The target is the PTS sugar transporter subunit IIA of Mycoplasmopsis pullorum.

Target sequence: MVNLRKLVHADSIFLNVDVSDYQDALSFIAQKFYEKGYVEDSERFFKALMYREDVMSTALSGGIALPHGISSTVLKPTLGIFILNTGVDWNALDDQPVNVIFALALNKEDRDLQIDALQELALCSLDNNFLNDLLAAKSADDVLNIFDEIDEKVIF

Starting minibinder: SEPLKKFEKDVSELANRLYRYYEREVKKGEDPEKVAKEALRIFELVVPERVPLLIEKLKKELQ

Structure prediction before any mutation:
Amino acid sequence: MVNLRKLVHADSIFLNVDVSDYQDALSFIAQKFYEKGYVEDSERFFKALMYREDVMSTALSGGIALPHGISSTVLKPTLGIFILNTGVDWNALDDQPVNVIFALALNKEDRDLQIDALQELALCSLDNNFLNDLLAAKSADDVLNIFDEIDEKVIF
Amino acid sequence: SEPLKKFEKDVSELANRLYRYYEREVKKGEDPEKVAKEALRIFELVVPERVPLLIEKLKKELQ
């Protein structure tokens, strides 16, 4: 079982985010990961995110999306949490806008983590308490505490 | 290491976990078709992107 808490950092959590559509969201994610030193090249990481998104939308039901990219520009495995002020259309199965984004950045050397991390994130998102707690978070510390609790429980 | 064997193990684990989710929700009275679509969508999202043609083939067989 992957420890999601090890992938998330205080500087990879972004509350009160404003973006206009899902492509703007992916661009915002790449820029923030560049600014925080998680990727070396914002444009290359954005293209990795878009490449995956073009295969099939990463949005799930319940207002979440799991955009992810594997790229040589990624300096360390990182899970970013983006809580949006206004939801954006992301072609979700339930046609609801996305309000919470779990963005995963991996180098090719760490690709084995992808299935494990996405699996845990997707299954945790089936727990209404998890999503409600994230939407109610007021600080990065609130989000970190939520992820600490996940590591203590096996989902399904 | 055996990347293909790990891939097969990871896919089997995910399928079992999604089947348990399906059973729990249906037992609680949720719509079986709705829960199955949700489980299938998660499966499609998590399966590694480097095997997209295999994923599409499996998706057709499950629907």

Nothing here was measured: all structures and effects on binding are model predictions.

The first variant, E38D, shortens a glutamate on the binder's second helix that only grazes target Ser61 and Leu93. Its rank is essentially unchanged, so the starting design remains the reference. Asp38 hydrogen-bonds to Ser61, but binder Arg41 loses hydrogen bonds to the target backbone, perhaps cancelling the gain.

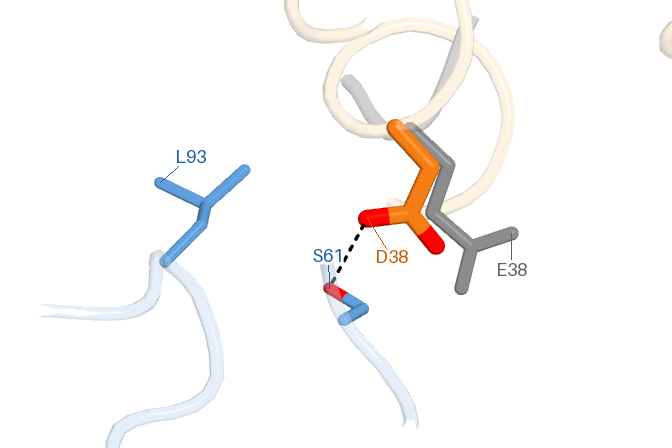
E38D beside target Ser61 and Leu93, with the old side chain gray, the new one orange and target residues blue. In every panel, a dashed line is a polar contact in that particular model; the text counts only contacts that most of the models share.

Next come E33G, A36G, I42V and E49D, all on the second helix. Only Ile42 has steady contacts, with target Leu60, Ala122 and Leu126. The variant ranks far better and becomes the reference. Val42 keeps those partners, the glycines make no steady contact, and Asp49 forms a salt bridge with target Arg52 and a hydrogen bond to His68. This polar anchor is a plausible cause, although no mutation is tested alone.

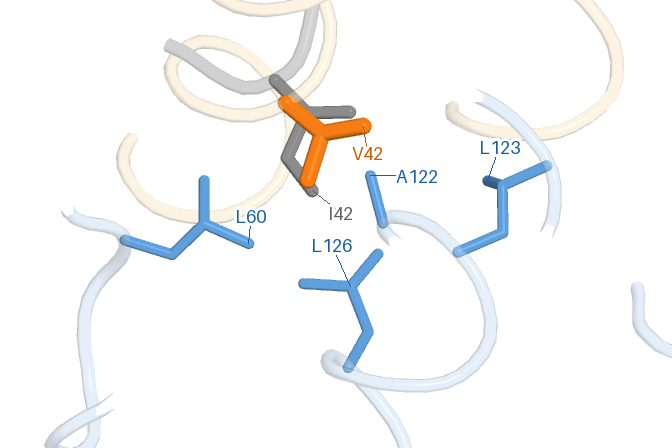
I42V among target Leu60, Ala122, Leu123 and Leu126.

K6M, L14A, L45N and R50Y span both helices. On the target, Lys6 touches Asp112, Leu14 lies against Gln119 and Leu123, Leu45 meets Thr58, Leu60 and Leu66, and Arg50 pairs with Asp116. Predicted affinity falls sharply. The model cannot place the binder reliably, possibly because hydrophobic packing and a salt bridge are removed together.

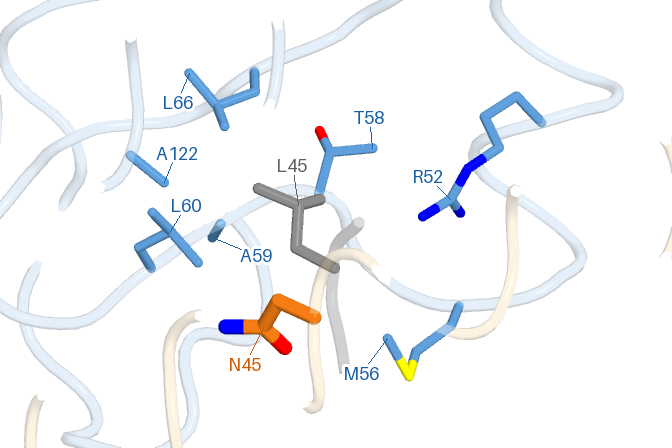
L45N with target Arg52, Thr58, Leu60 and Leu66.

V46H alters a valine resting against target Gln119. It ranks lower. The histidine additionally reaches Leu118, but binder Leu45 loses target Leu66 and binder Arg50 loses its salt bridge to Asp116. The larger ring probably unsettles its neighbours.

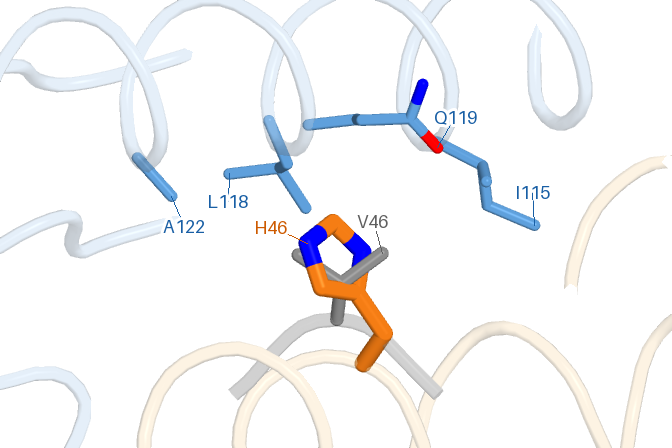
V46H near target Ile115, Leu118, Gln119 and Ala122.

Y21W, V46A, R50E and L53I replace residues that contact, respectively, target Leu126 and Phe156, Gln119, Asp116, and Arg111 and Asp112. The set is predicted to impair binding severely, and no dependable arrangement of the complex emerges. Glu50 could be repelled by Asp116, but its share of the loss is unknown.

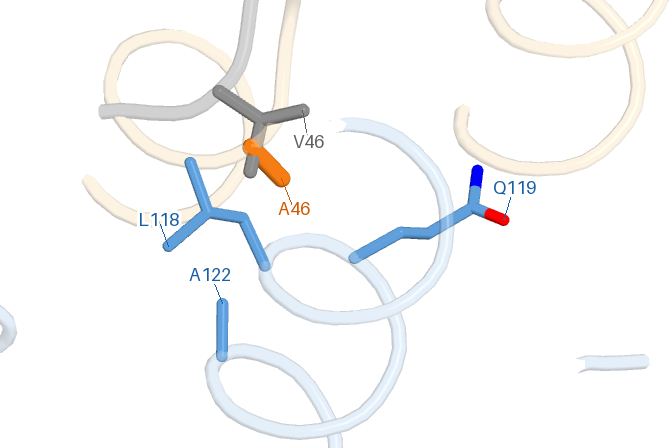
V46A beside target Leu118, Gln119 and Ala122.

P48H exchanges a second-helix proline that has no lasting target contact. Predicted affinity increases, and this variant becomes the reference. His48 lies against target Met56, while binder Asp49 gains contact with Ile115. The ring probably helps by covering the methionine, and removing proline may also relax the local backbone.

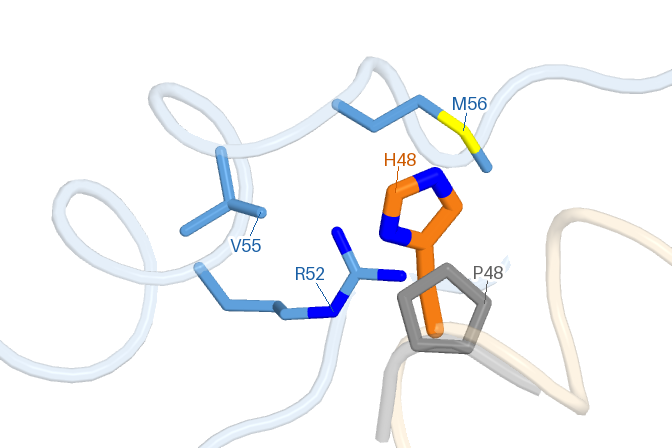
P48H with target Arg52, Val55 and Met56.

The next variant combines V46Q, D49A, L53N and K57F. Val46 touches target Gln119, Asp49 engages Arg52 and His68, Leu53 covers Arg111, Asp112 and Ile115, and Lys57 pairs with Asp112. It ranks much worse. Gln46 adds contact with Leu118 and Asn53 hydrogen-bonds to Arg111 and Asp112, but Ala49 only brushes the target and Phe57 has no steady partner. The lost salt bridges likely outweigh these gains.

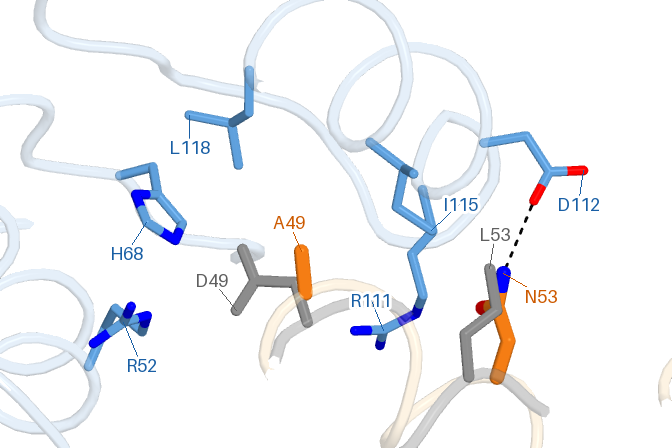
D49A and L53N with target Arg52, His68, Arg111, Asp112 and Ile115.

L14D, R17E and R24Q on the first helix are joined by E56M on the second. Leu14 and Arg17 both contact target Leu123, Arg17 also pairs with Glu120, Arg24 rests on Phe156, and Glu56 pairs with Arg111. Predicted affinity decreases greatly. Asp14 hydrogen-bonds to Gln119 and Met56 of the binder still touches Arg111, but Glu17 and Gln24 disengage. Added negative charge near Glu120 plausibly loosens the first helix.

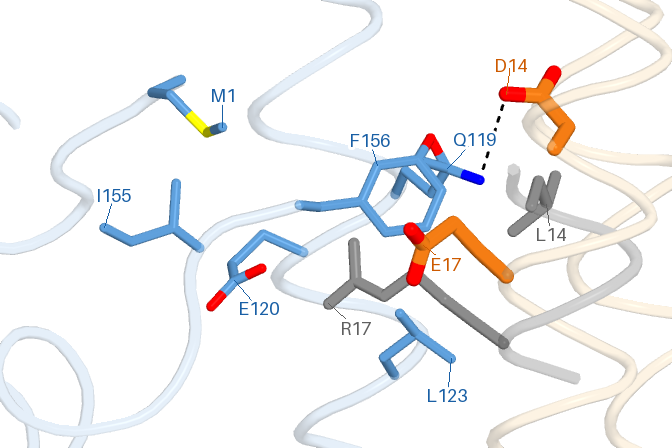
R17E and L14D near target Gln119, Glu120, Leu123 and Phe156.

R17W, V42T, L45Q and V46H alter the arginine paired with target Glu120 and the hydrophobic residues facing Leu60, Leu118, Gln119 and Ala122. The variant ranks far lower, and its position on the target is uncertain. Polar side chains probably suit this largely nonpolar patch poorly, and V46H is already unfavorable alone.

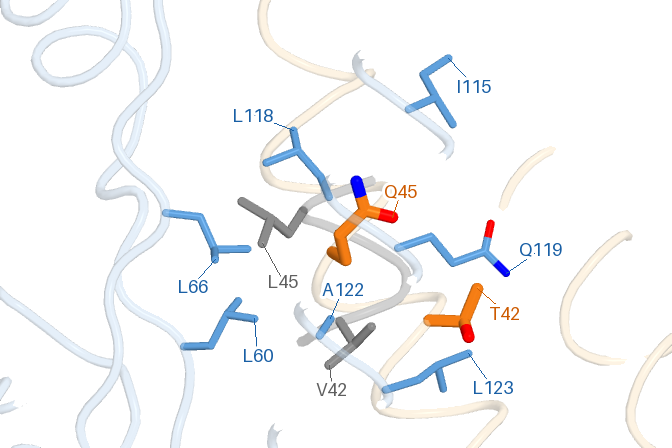
L45Q and V42T with target Leu60, Leu66, Leu118 and Ala122.

L45W enlarges the leucine nestled among target Met56, Thr58, Leu60 and Leu118. This single mutation is predicted to impair binding greatly. Trp45 reaches Leu66 and Ala122 and hydrogen-bonds to the Thr58 backbone, yet binder Arg17 loses Leu123 and Ile155, and binder Arg41 loses Ala59. The indole may be too bulky to let the rest of the binder settle.

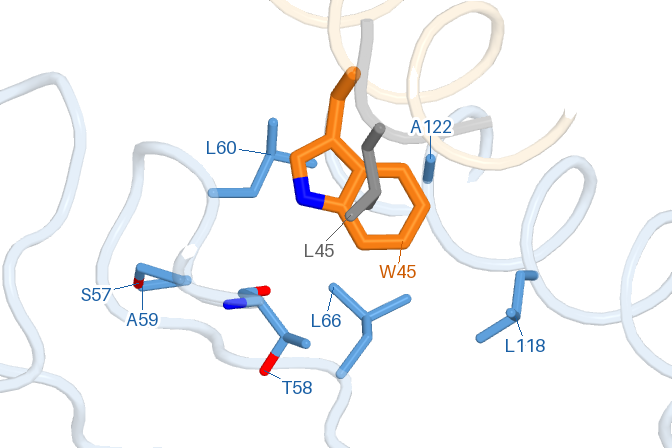
L45W among target Thr58, Leu60, Leu66, Leu118 and Ala122.

R41K, V46N, D49P and K57N all fall on the second helix. Arg41 hydrogen-bonds to the backbone of target Ser57 and Ala59, Val46 meets Gln119, and Asp49 and Lys57 pair with Arg52 and Asp112. The combination ranks worse. Lys41 preserves the backbone bonds and Asn46 gains one to Gln119, but Pro49 retains only Ile115 and Asn57 loses its partner. The missing charge pairs are again a likely cause.

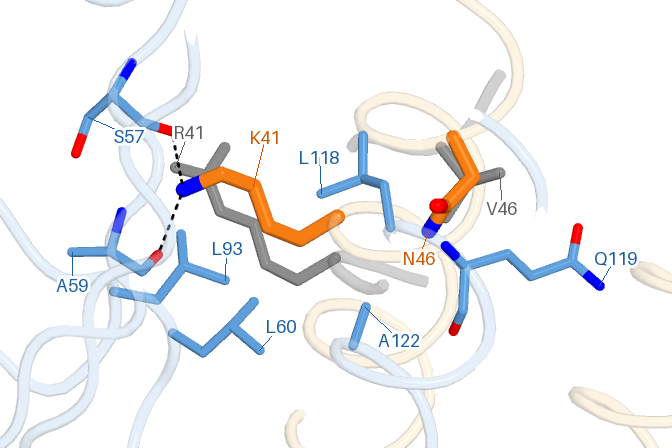
R41K and V46N with target Ser57, Ala59, Leu93 and Gln119.

In K37W, V46Q, E56Y and K57Y, the outgoing Lys37 skims target Leu93, Val46 touches Gln119, and Glu56 and Lys57 form salt bridges with Arg111 and Asp112. Predicted affinity falls steeply. Each new side chain contacts the same partner, and Tyr57 hydrogen-bonds to Asp112. Neutral rings may be poor substitutes for complementary charges, though Gln46 could also contribute.

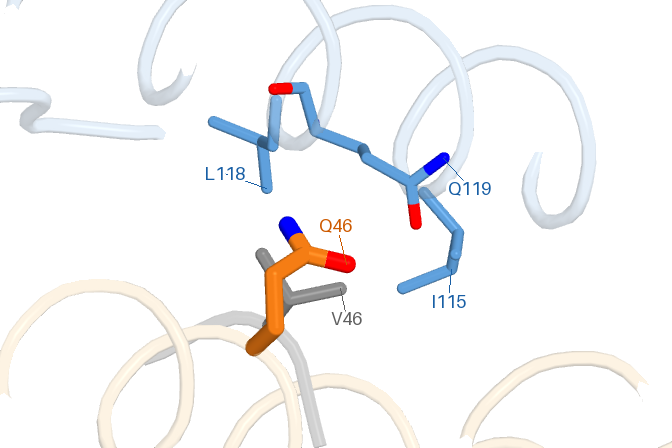
V46Q beside target Ile115, Leu118 and Gln119.

R20D, D49N, R50E and L53M follow. Arg20 hydrogen-bonds to the backbone of target Phe156, Asp49 and Arg50 pair with Arg52 and Asp116, and Leu53 spans Arg111, Asp112 and Ile115. This variant ranks much lower. Asp20 disengages, Asn49 makes only glancing contact, Glu50 keeps just Ile115, and Met53 just Arg111. Since asparagine resembles aspartate in shape, charge appears to hold position 49 in place.

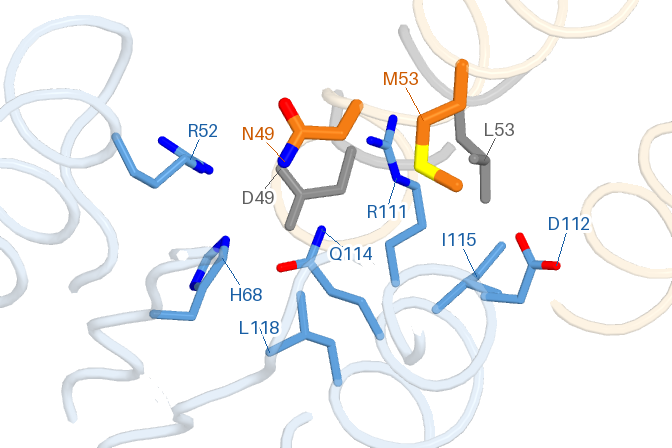
D49N and L53M with target Arg52, His68, Arg111 and Ile115.

Y21H, E38S, R50Y and K57S change the tyrosine lying on target Leu126 and Phe156, the glutamate beside Ser61, and the basic partners of Asp116 and Asp112. Predicted affinity decreases. His21 keeps the tyrosine's contacts and Ser38 hydrogen-bonds to Ser61, whereas Tyr50 retains only Ile115 and Ser57 of the binder has no steady contact. Leaving the target aspartates unpaired is the likelier explanation.

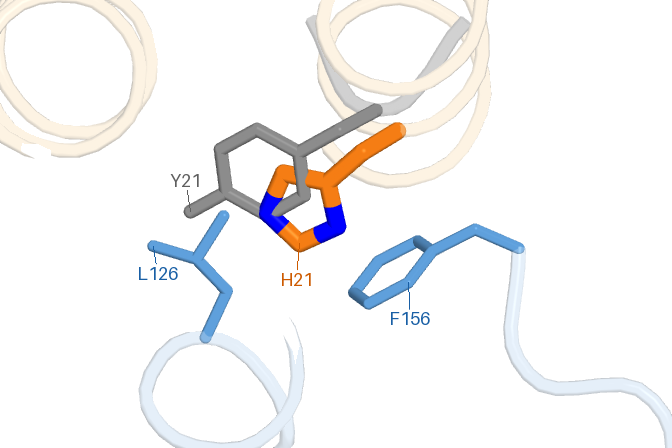
Y21H against target Leu126 and Phe156.

R17M removes the charge from an arginine that pairs with target Glu120, lies on Leu123 and hydrogen-bonds to the Ile155 backbone. On its own it ranks worse. Met17 maintains only the Leu123 contact, and binder Arg20 loses its bond to Phe156. The arginine's polar tip therefore seems to secure the first helix near the target's C-terminus.

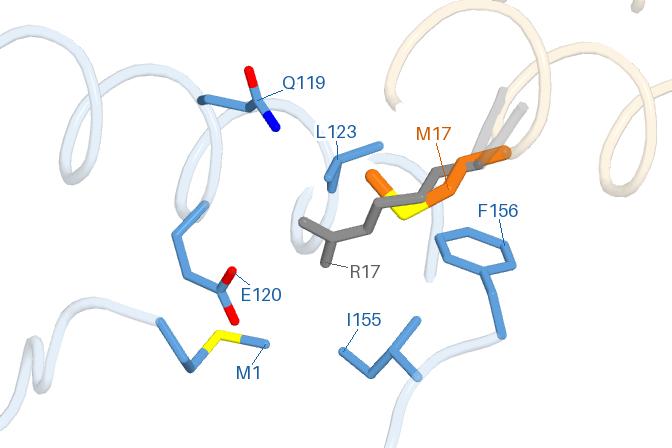
R17M with target Glu120, Leu123, Ile155 and Phe156.

R17M then appears with R20W, D49Q and L53W. The original residues engage target Glu120, Phe156, Arg52 and His68, and the Arg111 to Ile115 stretch. The predicted decrease in affinity is large. Met17 again keeps only Leu123, and Trp20 finds no steady partner. Gln49 hydrogen-bonds to His68 and Gln114 but loses Arg52, while Trp53 bonds to Asp112 as binder Lys57 loses that salt bridge. The added hydrogen bonds apparently cannot replace the charge pairs.

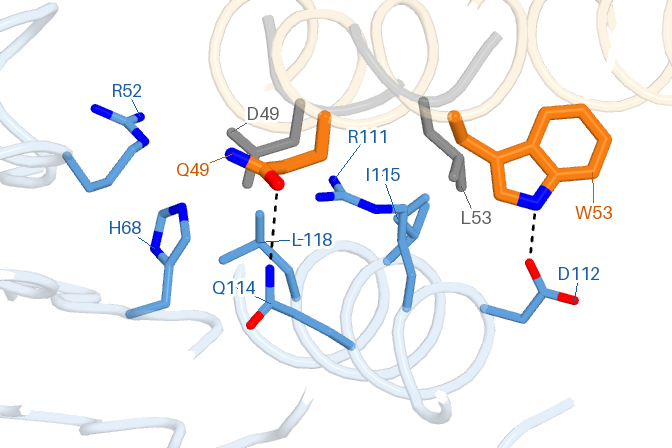
D49Q and L53W with target Arg52, His68, Asp112 and Gln114.

Y21M, E38Y, R50L and L53V replace side chains touching target Leu126 and Phe156, Ser61, Asp116 and Gln119, and Arg111 to Ile115. The variant ranks lower. Tyr38 spreads over Leu60, Ala122 and Leu126, but Met21 trades Phe156 for Leu123, Leu50 keeps only Ile115, and Val53 only Arg111. These losses may mask any benefit from the tyrosine.

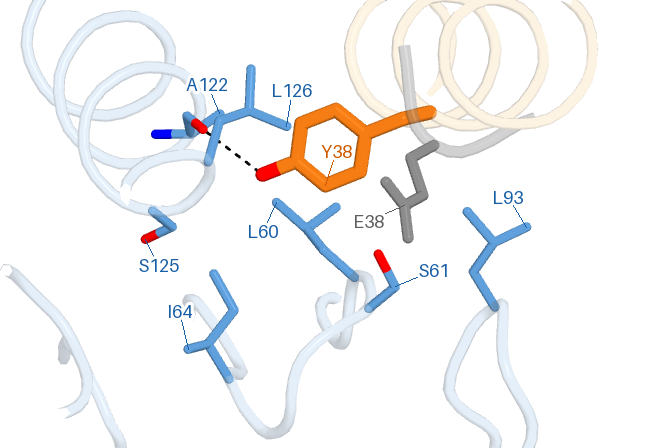
E38Y among target Leu60, Ser61, Ala122 and Leu126.

R41W substitutes the arginine that touches target Leu93 and hydrogen-bonds to the Ser57 and Ala59 backbone. Predicted affinity is about the same, and the reference is retained. Trp41 lies across target Met56, Ser57, Leu60 and Leu93, while binder Val42 and Leu45 lose Leu60. The new packing seems merely to offset what is given up.

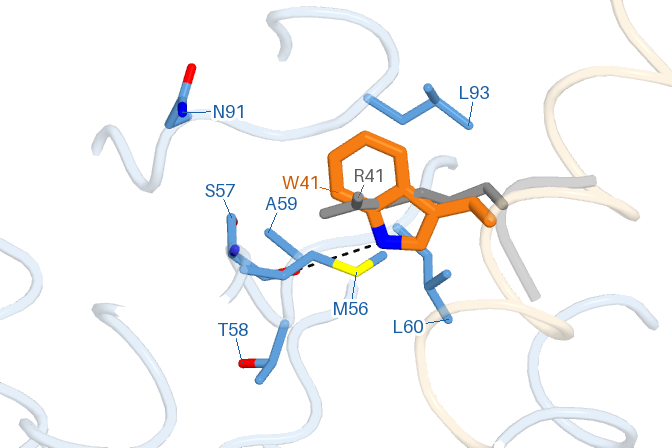
R41W with target Met56, Ser57, Ala59, Leu60 and Leu93.

The best design carries E33G, A36G, I42V, P48H and E49D, and ranks far better than the start, with a confidently predicted interface.

Final sequence: SEPLKKFEKDVSELANRLYRYYEREVKKGEDPGKVGKEALRVFELVVHDRVPLLIEKLKKELQ

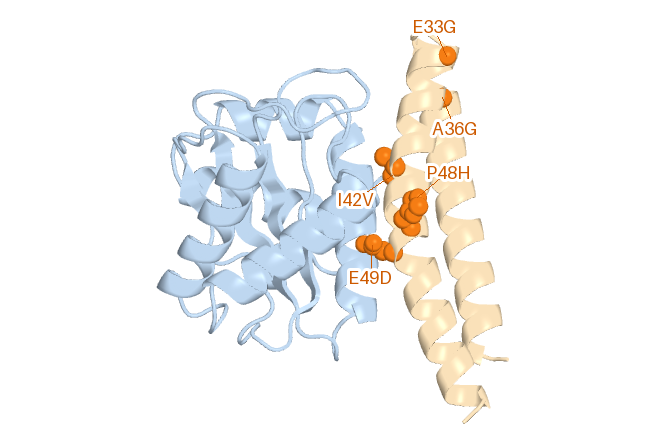
The final complex, with the target pale blue, the binder pale orange and side chains that differ from the start as orange spheres.

For this target, the predictions favor a hydrophobic centre of modest side chains on the second helix: Val42 against target Leu60, Ala122 and Leu126, Leu45 against Leu60 and Leu118, and Val46 beside Gln119. Histidine is preferred to proline at position 48, next to target Met56. On the first helix, Leu14 and Leu18 cover target Leu123, and Tyr21 covers Leu126 and Phe156.

Around this centre they favor complementary charges. Binder Arg17 pairs with target Glu120, Asp49 with Arg52, Arg50 with Asp116, Glu56 with Arg111, and Lys57 with Asp112. Only Arg17 is tested alone, so support for the others comes from combined mutations. Positions 38 and 41 tolerate some change. The predictions argue against neutralizing or reversing these paired charges, and against bulky or polar replacements at positions 45 and 46, even when they add local contacts.